# An antibody Fv against a bacterial Xre/MbcA/ParS-like antitoxin

The binder covered the end of one helix, the loop leaving it, and one face of a long helix near the C-terminus, a surface mixing aromatic, aliphatic and charged side chains. The target was a bacterial protein containing an antitoxin Xre/MbcA/ParS-like toxin-binding domain. All structures and binding outcomes here were computed, not measured.

Target: MLLMDKLEVPHNLPVAEFAKLAGKSRRWIGDEIQARNLLAIVVGNRGQRVPDWHLDSVKHRLIKAVLKHTWDADAWQIYHALSRPNAMLDGRVPVDMVTQENLAEAVRATCLGLEAAYNRFRRSA

Starting Fv: VH: EVQLVESGGSVVQPGRALRLSCAASGITLKESAIYWVRQAPGKGLEWLGVIKGDEALTYYADSVKGRFTISRDNSKNTLYLQMNSLRIEDTAVYYCAKGARWGSSPSPDLDVWGQGTTVTVSS VL: QSVLTQPRSVSGSPGQSVTISCTGTSSDVGNRRVISWYQQHPGKAPKFMIYDNSKRPSGVPDRFSGSKSGNTASLIISGLQAEDEADYYCSSRISFSSVVFGGGTQLTVL

Predicted starting complex, target first:
Amino acid sequence: MLLMDKLEVPHNLPVAEFAKLAGKSRRWIGDEIQARNLLAIVVGNRGQRVPDWHLDSVKHRLIKAVLKHTWDADAWQIYHALSRPNAMLDGRVPVDMVTQENLAEAVRATCLGLEAAYNRFRRSA
Amino acid sequence: EVQLVESGGSVVQPGRALRLSCAASGITLKESAIYWVRQAPGKGLEWLGVIKGDEALTYYADSVKGRFTISRDNSKNTLYLQMNSLRIEDTAVYYCAKGARWGSSPSPDLDVWGQGTTVTVSS
Amino acid sequence: QSVLTQPRSVSGSPGQSVTISCTGTSSDVGNRRVISWYQQHPGKAPKFMIYDNSKRPSGVPDRFSGSKSGNTASLIISGLQAEDEADYYCSSRISFSSVVFGGGTQLTVL
Repeated sequence: MLLMDKLEVPHNLPVAEFAKLAGKSRRWIGDEIQARNLLAIVVGNRGQRVPDWHLDSVKHRLIKAVLKHTWDADAWQIYHALSRPNAMLDGRVPVDMVTQENLAEAVRATCLGLEAAYNRFRRSA
Repeated sequence: EVQLVESGGSVVQPGRALRLSCAASGITLKESAIYWVRQAPGKGLEWLGVIKGDEALTYYADSVKGRFTISRDNSKNTLYLQMNSLRIEDTAVYYCAKGARWGSSPSPDLDVWGQGTTVTVSS
Repeated sequence: QSVLTQPRSVSGSPGQSVTISCTGTSSDVGNRRVISWYQQHPGKAPKFMIYDNSKRPSGVPDRFSGSKSGNTASLIISGLQAEDEADYYCSSRISFSSVVFGGGTQLTVL
């Protein structure tokens, strides 16, 4: 695998593959998704995918905090809020810019973006 | 058992400031969402704001934004409502209330309420 | 601006059923609202009675029920008892962090 491929996109892994890389059982991963400690997206009809962002401890803390602040938000809305440019971060992407030192800033910016989209989410659901 | 106890309500003149406290027990504030709600005499409930999560995110109703500030002291398991530039229409009973189940499925349903503390703004 | 409209007062006799309505004024923006209900006796803090439109927290009698149709939510109280005399408030989630309350309904048990 080329280093550039690794740096260009996150890998959204099947649950089994993510579990193997995390050193956990599939059951443990499923429980963590249900508890909103891990973000999972459904890609078409092929089942759940878990972003490999969770293997980075700081990115995992960002995701967990966002999940805790957004009680029934759609998983794809959360994924997009984490992976797209954010105006409150001067156009930077939350998951790409987060550090231990700026975690609270990244959480706040991501959550405010999700708050602004709340009515659009409720209308589409 | 989760308990919330407000304090600090008093009679003050318009334009003055006042700080209310909400002491929590049976929960960790750092992991919770705690709301302030007020009720003017003979009137209904009005949501004022919330502080939530490890990041202490705050959100305010437009009616108090810029005048009221919510903060907390995790070591004392206590949160505060700082009220500046008080007006006669701020006269109310002030409640703090907990959002139901903050852990894995937080909700803005207010399942535990304090007893309230009374603020009277009069000249 | 979303406003939740409740009747000012309702009344019923012991053993009867009453319905308290809660109607949203916003059409397209708030049409998928999730409603909670609170009971407040005089001089007391509100009590959490119904969430997610129709679910009861532990300890709330099953004679309290909730429903929602379109822009109107309903709190139904069957088998009225004297202790049910109180004010009732609906609330709606308007974001992940904020709610709005209805104006309240005074229930009198005759």

Numbering runs sequentially along each chain. Binder residues are marked heavy or light; unmarked residues belong to the target. Each mutant was compared with the parent sequence, the best design at that point.

## Light N31R/F96Y

Light N31, in CDR-L1, made no steady contact. Light F96, in CDR-L3, lay between loop and long helix, against T70, D72, A73, L114, E115 and Y118. With both replacements, the complex was predicted to be more stable, and this became the parent sequence.

The tyrosine kept most of that packing and added a hydrogen bond to Q77, while light R31 remained unengaged. A hydroxyl probably suited this partly polar niche, though its effect was not isolated.

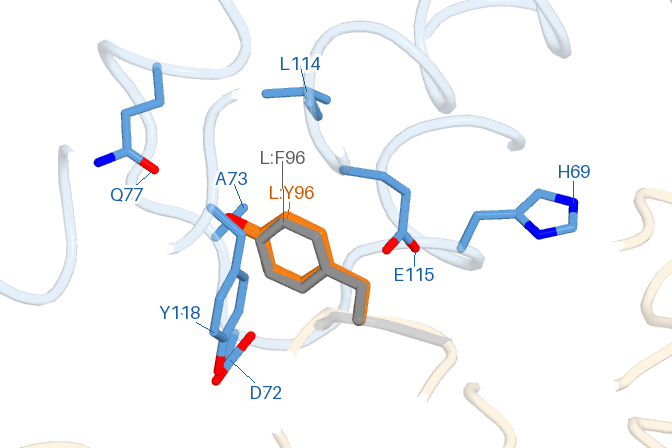
Light F96Y near D72, Q77, E115 and Y118, with the old side chain gray, the new one orange and target residues blue. Only one of the repeated predictions is pictured each time, with dashes for its possible hydrogen bonds; a bond that most other predictions lack is treated as absent in the text.

## Heavy K52L and light R33N

Heavy K52, in CDR-H2, rested on H69 and hydrogen-bonded to its backbone; light R33 had no regular partner. The mutant was classed as strongly reducing predicted affinity and was dropped.

No reliable binding mode emerged. Leucine cannot supply lysine's charge or side-chain hydrogen bond, a plausible cost, but the light replacement may also have mattered.

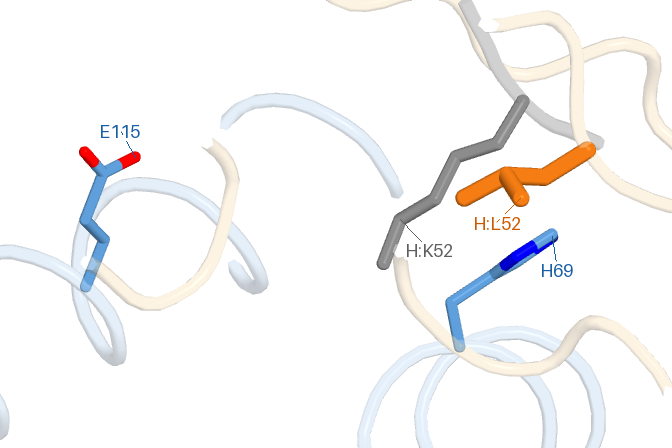
Heavy K52L beside H69 and E115.

## Heavy P106D and light N53D

Heavy P106, in CDR-H3, only grazed K68 and W71, and light N53, in CDR-L2, stood clear of the target. This variant was a stronger predicted binder and became the parent sequence.

Heavy D106 formed a salt bridge and a main-chain hydrogen bond with K68, and heavy S104 gained a backbone bond to A35. Light D53 remained uninvolved. Exchanging proline for an acid beside a lysine seemed the likelier source of the gain.

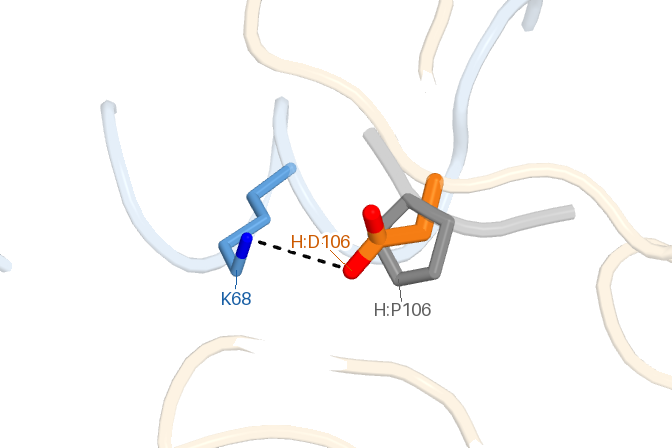
Heavy P106D beside K68.

## Heavy G103L/S107K

Within CDR-H3, heavy G103 brushed A35 and heavy S107 leaned on W71. Carrying both replacements, the modelled complex appeared far less stable, so the parent sequence stayed.

The Fv could not be placed with confidence. The loop may have needed glycine's small size or backbone freedom, although this pair alone could not assign blame.

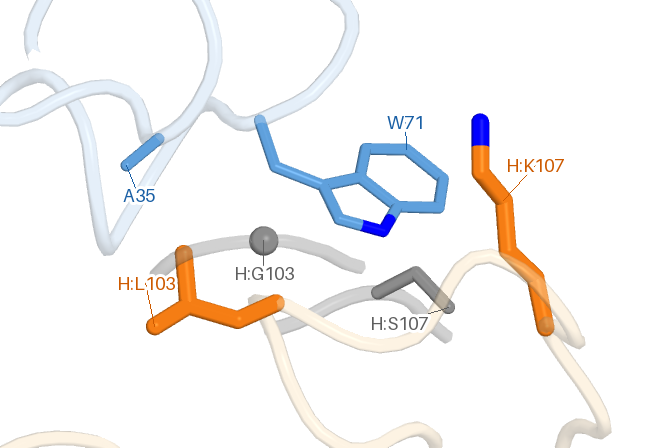
Heavy G103L/S107K with A35 and W71.

## Light S95H/S97T

Both CDR-L3 serines hydrogen-bonded to E115, and light S95 also touched Y118. The replacements yielded a much looser predicted binder, which was set aside.

Light H95 still bonded to E115, but light T97 lost its hydrogen bonds, and light Y96 lost its packing against E115 and Y118. Larger neighbours apparently unseated the tyrosine.

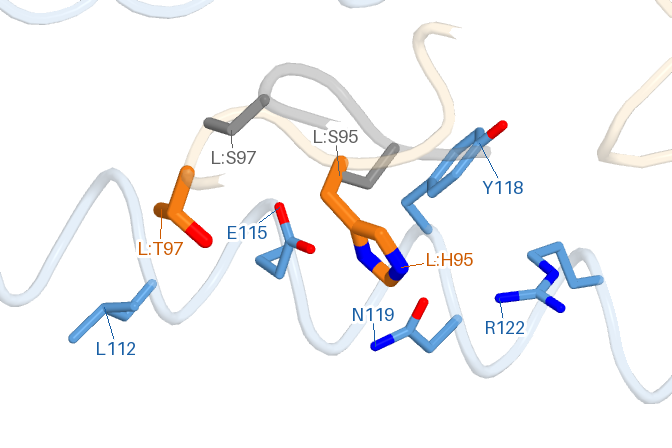
Light S95H/S97T facing L112, E115 and Y118.

## Heavy S107P and light Y96F

Heavy S107 contacted W71, while light Y96 sat between loop and helix, its backbone bonded to W71 and E115. With these replacements the complex was expected to be less stable, and neither was kept.

The proline still met W71, but the Fv shifted, light F96 lacked those backbone bonds, and heavy S104 lost its bond to A35. Either a stiffer CDR-H3 or the missing hydroxyl could have been responsible.

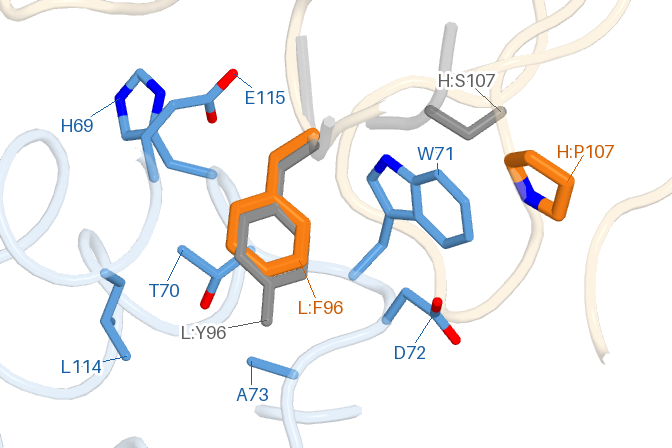
Light Y96F and heavy S107P around T70, W71, L114 and E115.

## Heavy S107K and light V34A

Heavy S107 lay against W71, which light V34 only skimmed. This mutant was classed as roughly neutral for predicted affinity, leaving the parent sequence in place.

The lysine maintained contact with W71; the alanine did not, and the heavy S104 bonds to A35 disappeared. Lysine's apparent acceptability here pointed to heavy G103L as the problem in their earlier pairing.

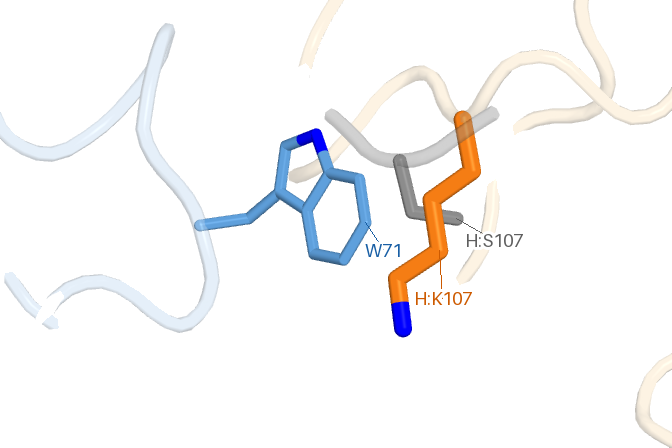
Heavy S107K against W71.

## Heavy S105E and light R31N

Heavy S105 hydrogen-bonded to R36 and the L67 backbone and touched K68 and W71. Light R31 had only marginal contact with R122. The variant was a weaker predicted binder and was discarded.

The glutamate retained only the W71 contact, light N31 had none, and the salt bridge from heavy D106 to K68 was lost. Adjacent acids may have disturbed CDR-H3, though the light reversion could also have contributed.

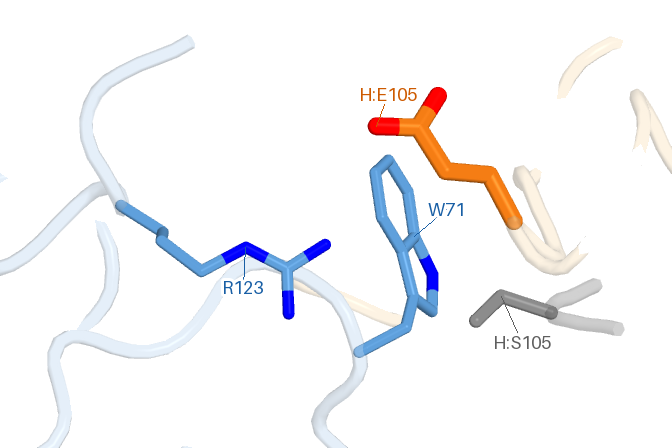
Heavy S105E with W71 and R123, the earlier binder superimposed on the new pose.

## Heavy P108R and light Y96F

Heavy P108, in CDR-H3, rested against W71, and light Y96 bridged loop and helix. With both replaced, the computed complex appeared much less stable, and the parent sequence was retained.

The Fv moved, the arginine found no steady partner, and light F96 no longer reached A73 or Y118. The proline had probably both shaped CDR-H3 and offered a nonpolar face to the tryptophan.

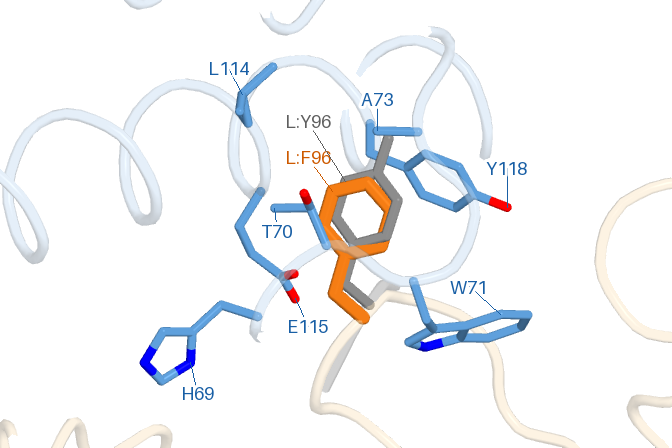
Light Y96F among T70, W71, A73, E115 and Y118.

## Heavy P108I and light Y96F

The same proline on W71 and tyrosine between loop and helix were replaced, this time with isoleucine in the heavy chain. The pair yielded a far looser predicted binder and was not carried forward.

The isoleucine left W71 and merely grazed D72. In the shifted complex, heavy K52 and heavy E55 lost their hydrogen bonds to H69. Hydrophobicity alone seemed not to substitute for proline, although both replacements at this position were confounded by light Y96F.

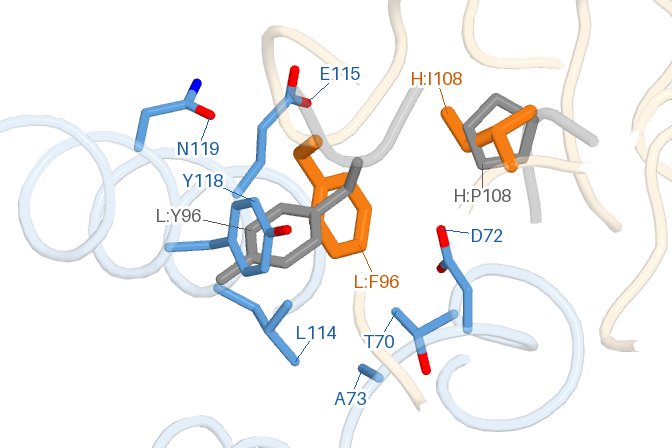
Light Y96F and heavy P108I near D72, E115 and N119, the earlier binder superimposed on the new pose.

## Heavy G53A/S105L

Heavy G53, in CDR-H2, lightly touched H69; heavy S105 bonded to R36 and L67 and contacted K68 and W71. The mutant was predicted to make a far less stable complex and was dropped.

No dependable complex was obtained, so contacts offered no explanation. Even a methyl group at the glycine might have distorted CDR-H2, but the leucine could not be excluded.

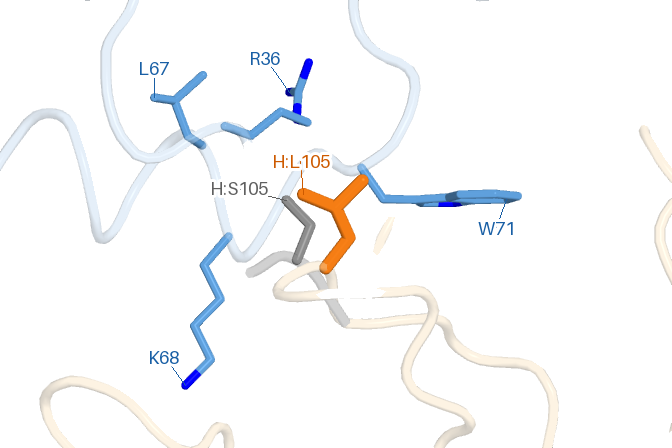
Heavy S105L with R36, L67, K68 and W71.

## Heavy G103D and light S97R

Heavy G103 sat at the edge of A35, and light S97 bonded to E115 through both backbone and side chain. The mutant was classed as sharply lowering predicted affinity, and the parent sequence stood.

Its position on the target was uncertain. Arginine might seem a natural partner for E115, but it probably did not fit where serine had, and removing the glycine may have added strain.

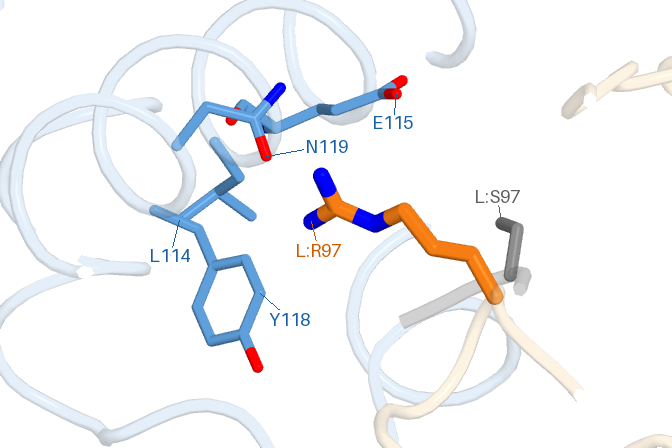
Light S97R near E115, Y118 and N119.

## Heavy A100L/S105Y

Heavy A100, in CDR-H3, had no stable target contact, whereas heavy S105 engaged R36, L67, K68 and W71. This variant was a stronger predicted binder and became the parent sequence.

The tyrosine contacted only W71, giving up the serine's hydrogen bonds, and the leucine stayed off the target. Elsewhere, light R32 gained packing and a backbone bond with Y118, and heavy L57 reached V107, while heavy K52 lost its bond to H69. Aromatic packing or a reshaped CDR-H3 may have helped; the two replacements were not separated.

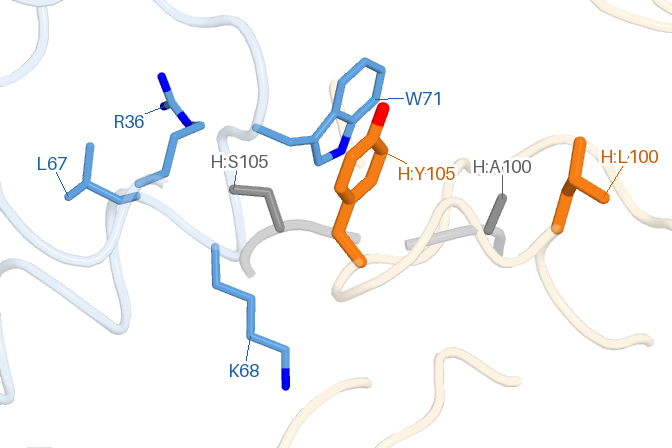
Heavy S105Y/A100L with R36, L67, K68 and W71.

## Light S26E/R93M

Light S26, in CDR-L1, made no lasting contact, while light R93, in CDR-L3, lay against W71. Carrying these replacements, the predicted complex appeared far less stable, and neither was adopted.

No convincing orientation was found. Methionine preserves much of arginine's length but not its flat, charged tip, which may have mattered beside the tryptophan.

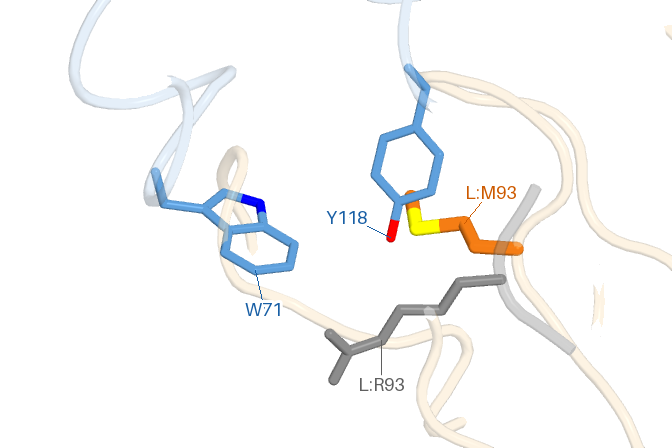
Light R93M with W71 and Y118, the variant superimposed on the earlier pose.

## Light R32T/R93Y

Light R32, in CDR-L1, formed a salt bridge with D72, bonded to Y118 through its backbone, and touched Y118 and R122. Light R93 contacted W71. The replacements yielded a much looser predicted binder, so the parent sequence remained.

The binding mode was again unresolved. Threonine could not reproduce the salt bridge, and an aromatic ring may not have made up for the arginine at W71.

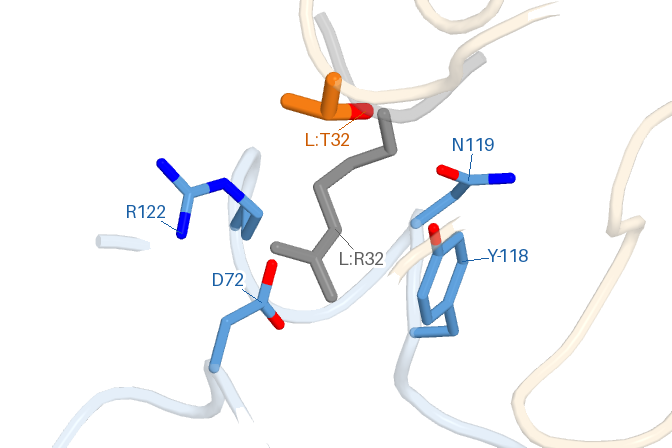
Light R32T with D72, Y118 and R122, the variant superimposed on the earlier pose.

## The final design

The best design combined heavy A100L/S105Y/P106D with light N31R/N53D/F96Y. Its predicted binding was far better than the starting Fv's, with a confidently modelled interface.

Final Fv: VH: EVQLVESGGSVVQPGRALRLSCAASGITLKESAIYWVRQAPGKGLEWLGVIKGDEALTYYADSVKGRFTISRDNSKNTLYLQMNSLRIEDTAVYYCAKGLRWGSYDSPDLDVWGQGTTVTVSS VL: QSVLTQPRSVSGSPGQSVTISCTGTSSDVGRRRVISWYQQHPGKAPKFMIYDDSKRPSGVPDRFSGSKSGNTASLIISGLQAEDEADYYCSSRISYSSVVFGGGTQLTVL

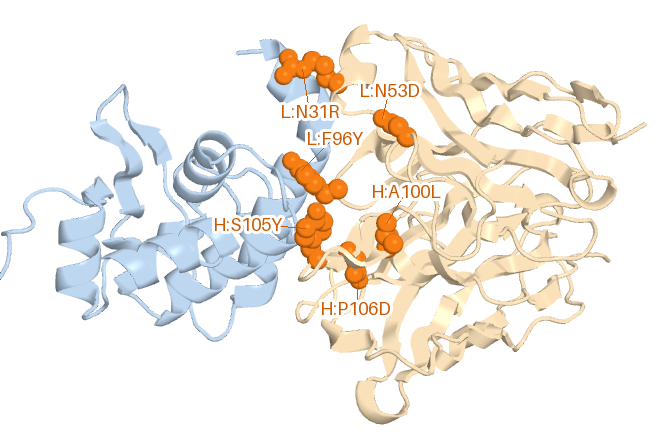
The final complex, with the target pale blue, the binder pale orange and changed side chains as orange spheres.

## What this target wanted

The predictions favored an interface built around E115 and W71. Light Y96 filled the space between loop and helix, its hydroxyl available to the loop, while small light S95 and S97 hydrogen-bonded to E115. Heavy Y105, heavy S107 and light R93 packed around W71.

Complementary charges surrounded this core: heavy K52 with E115, light R32 with D72, and light D28 with R123. In CDR-H2, heavy E55 bonded to H69, and heavy L57 and Y59 laid bulky side chains along the helix. Heavy D106 arrived with a predicted gain, but its K68 salt bridge was not evident in the final interface.

The predictions argued against enlarging the CDR-L3 serines, reverting light Y96, removing the engaged basic residues, or replacing heavy G53, G103 or P108. Because replacements came in pairs, these cautions were inferences, best supported where different pairings agreed.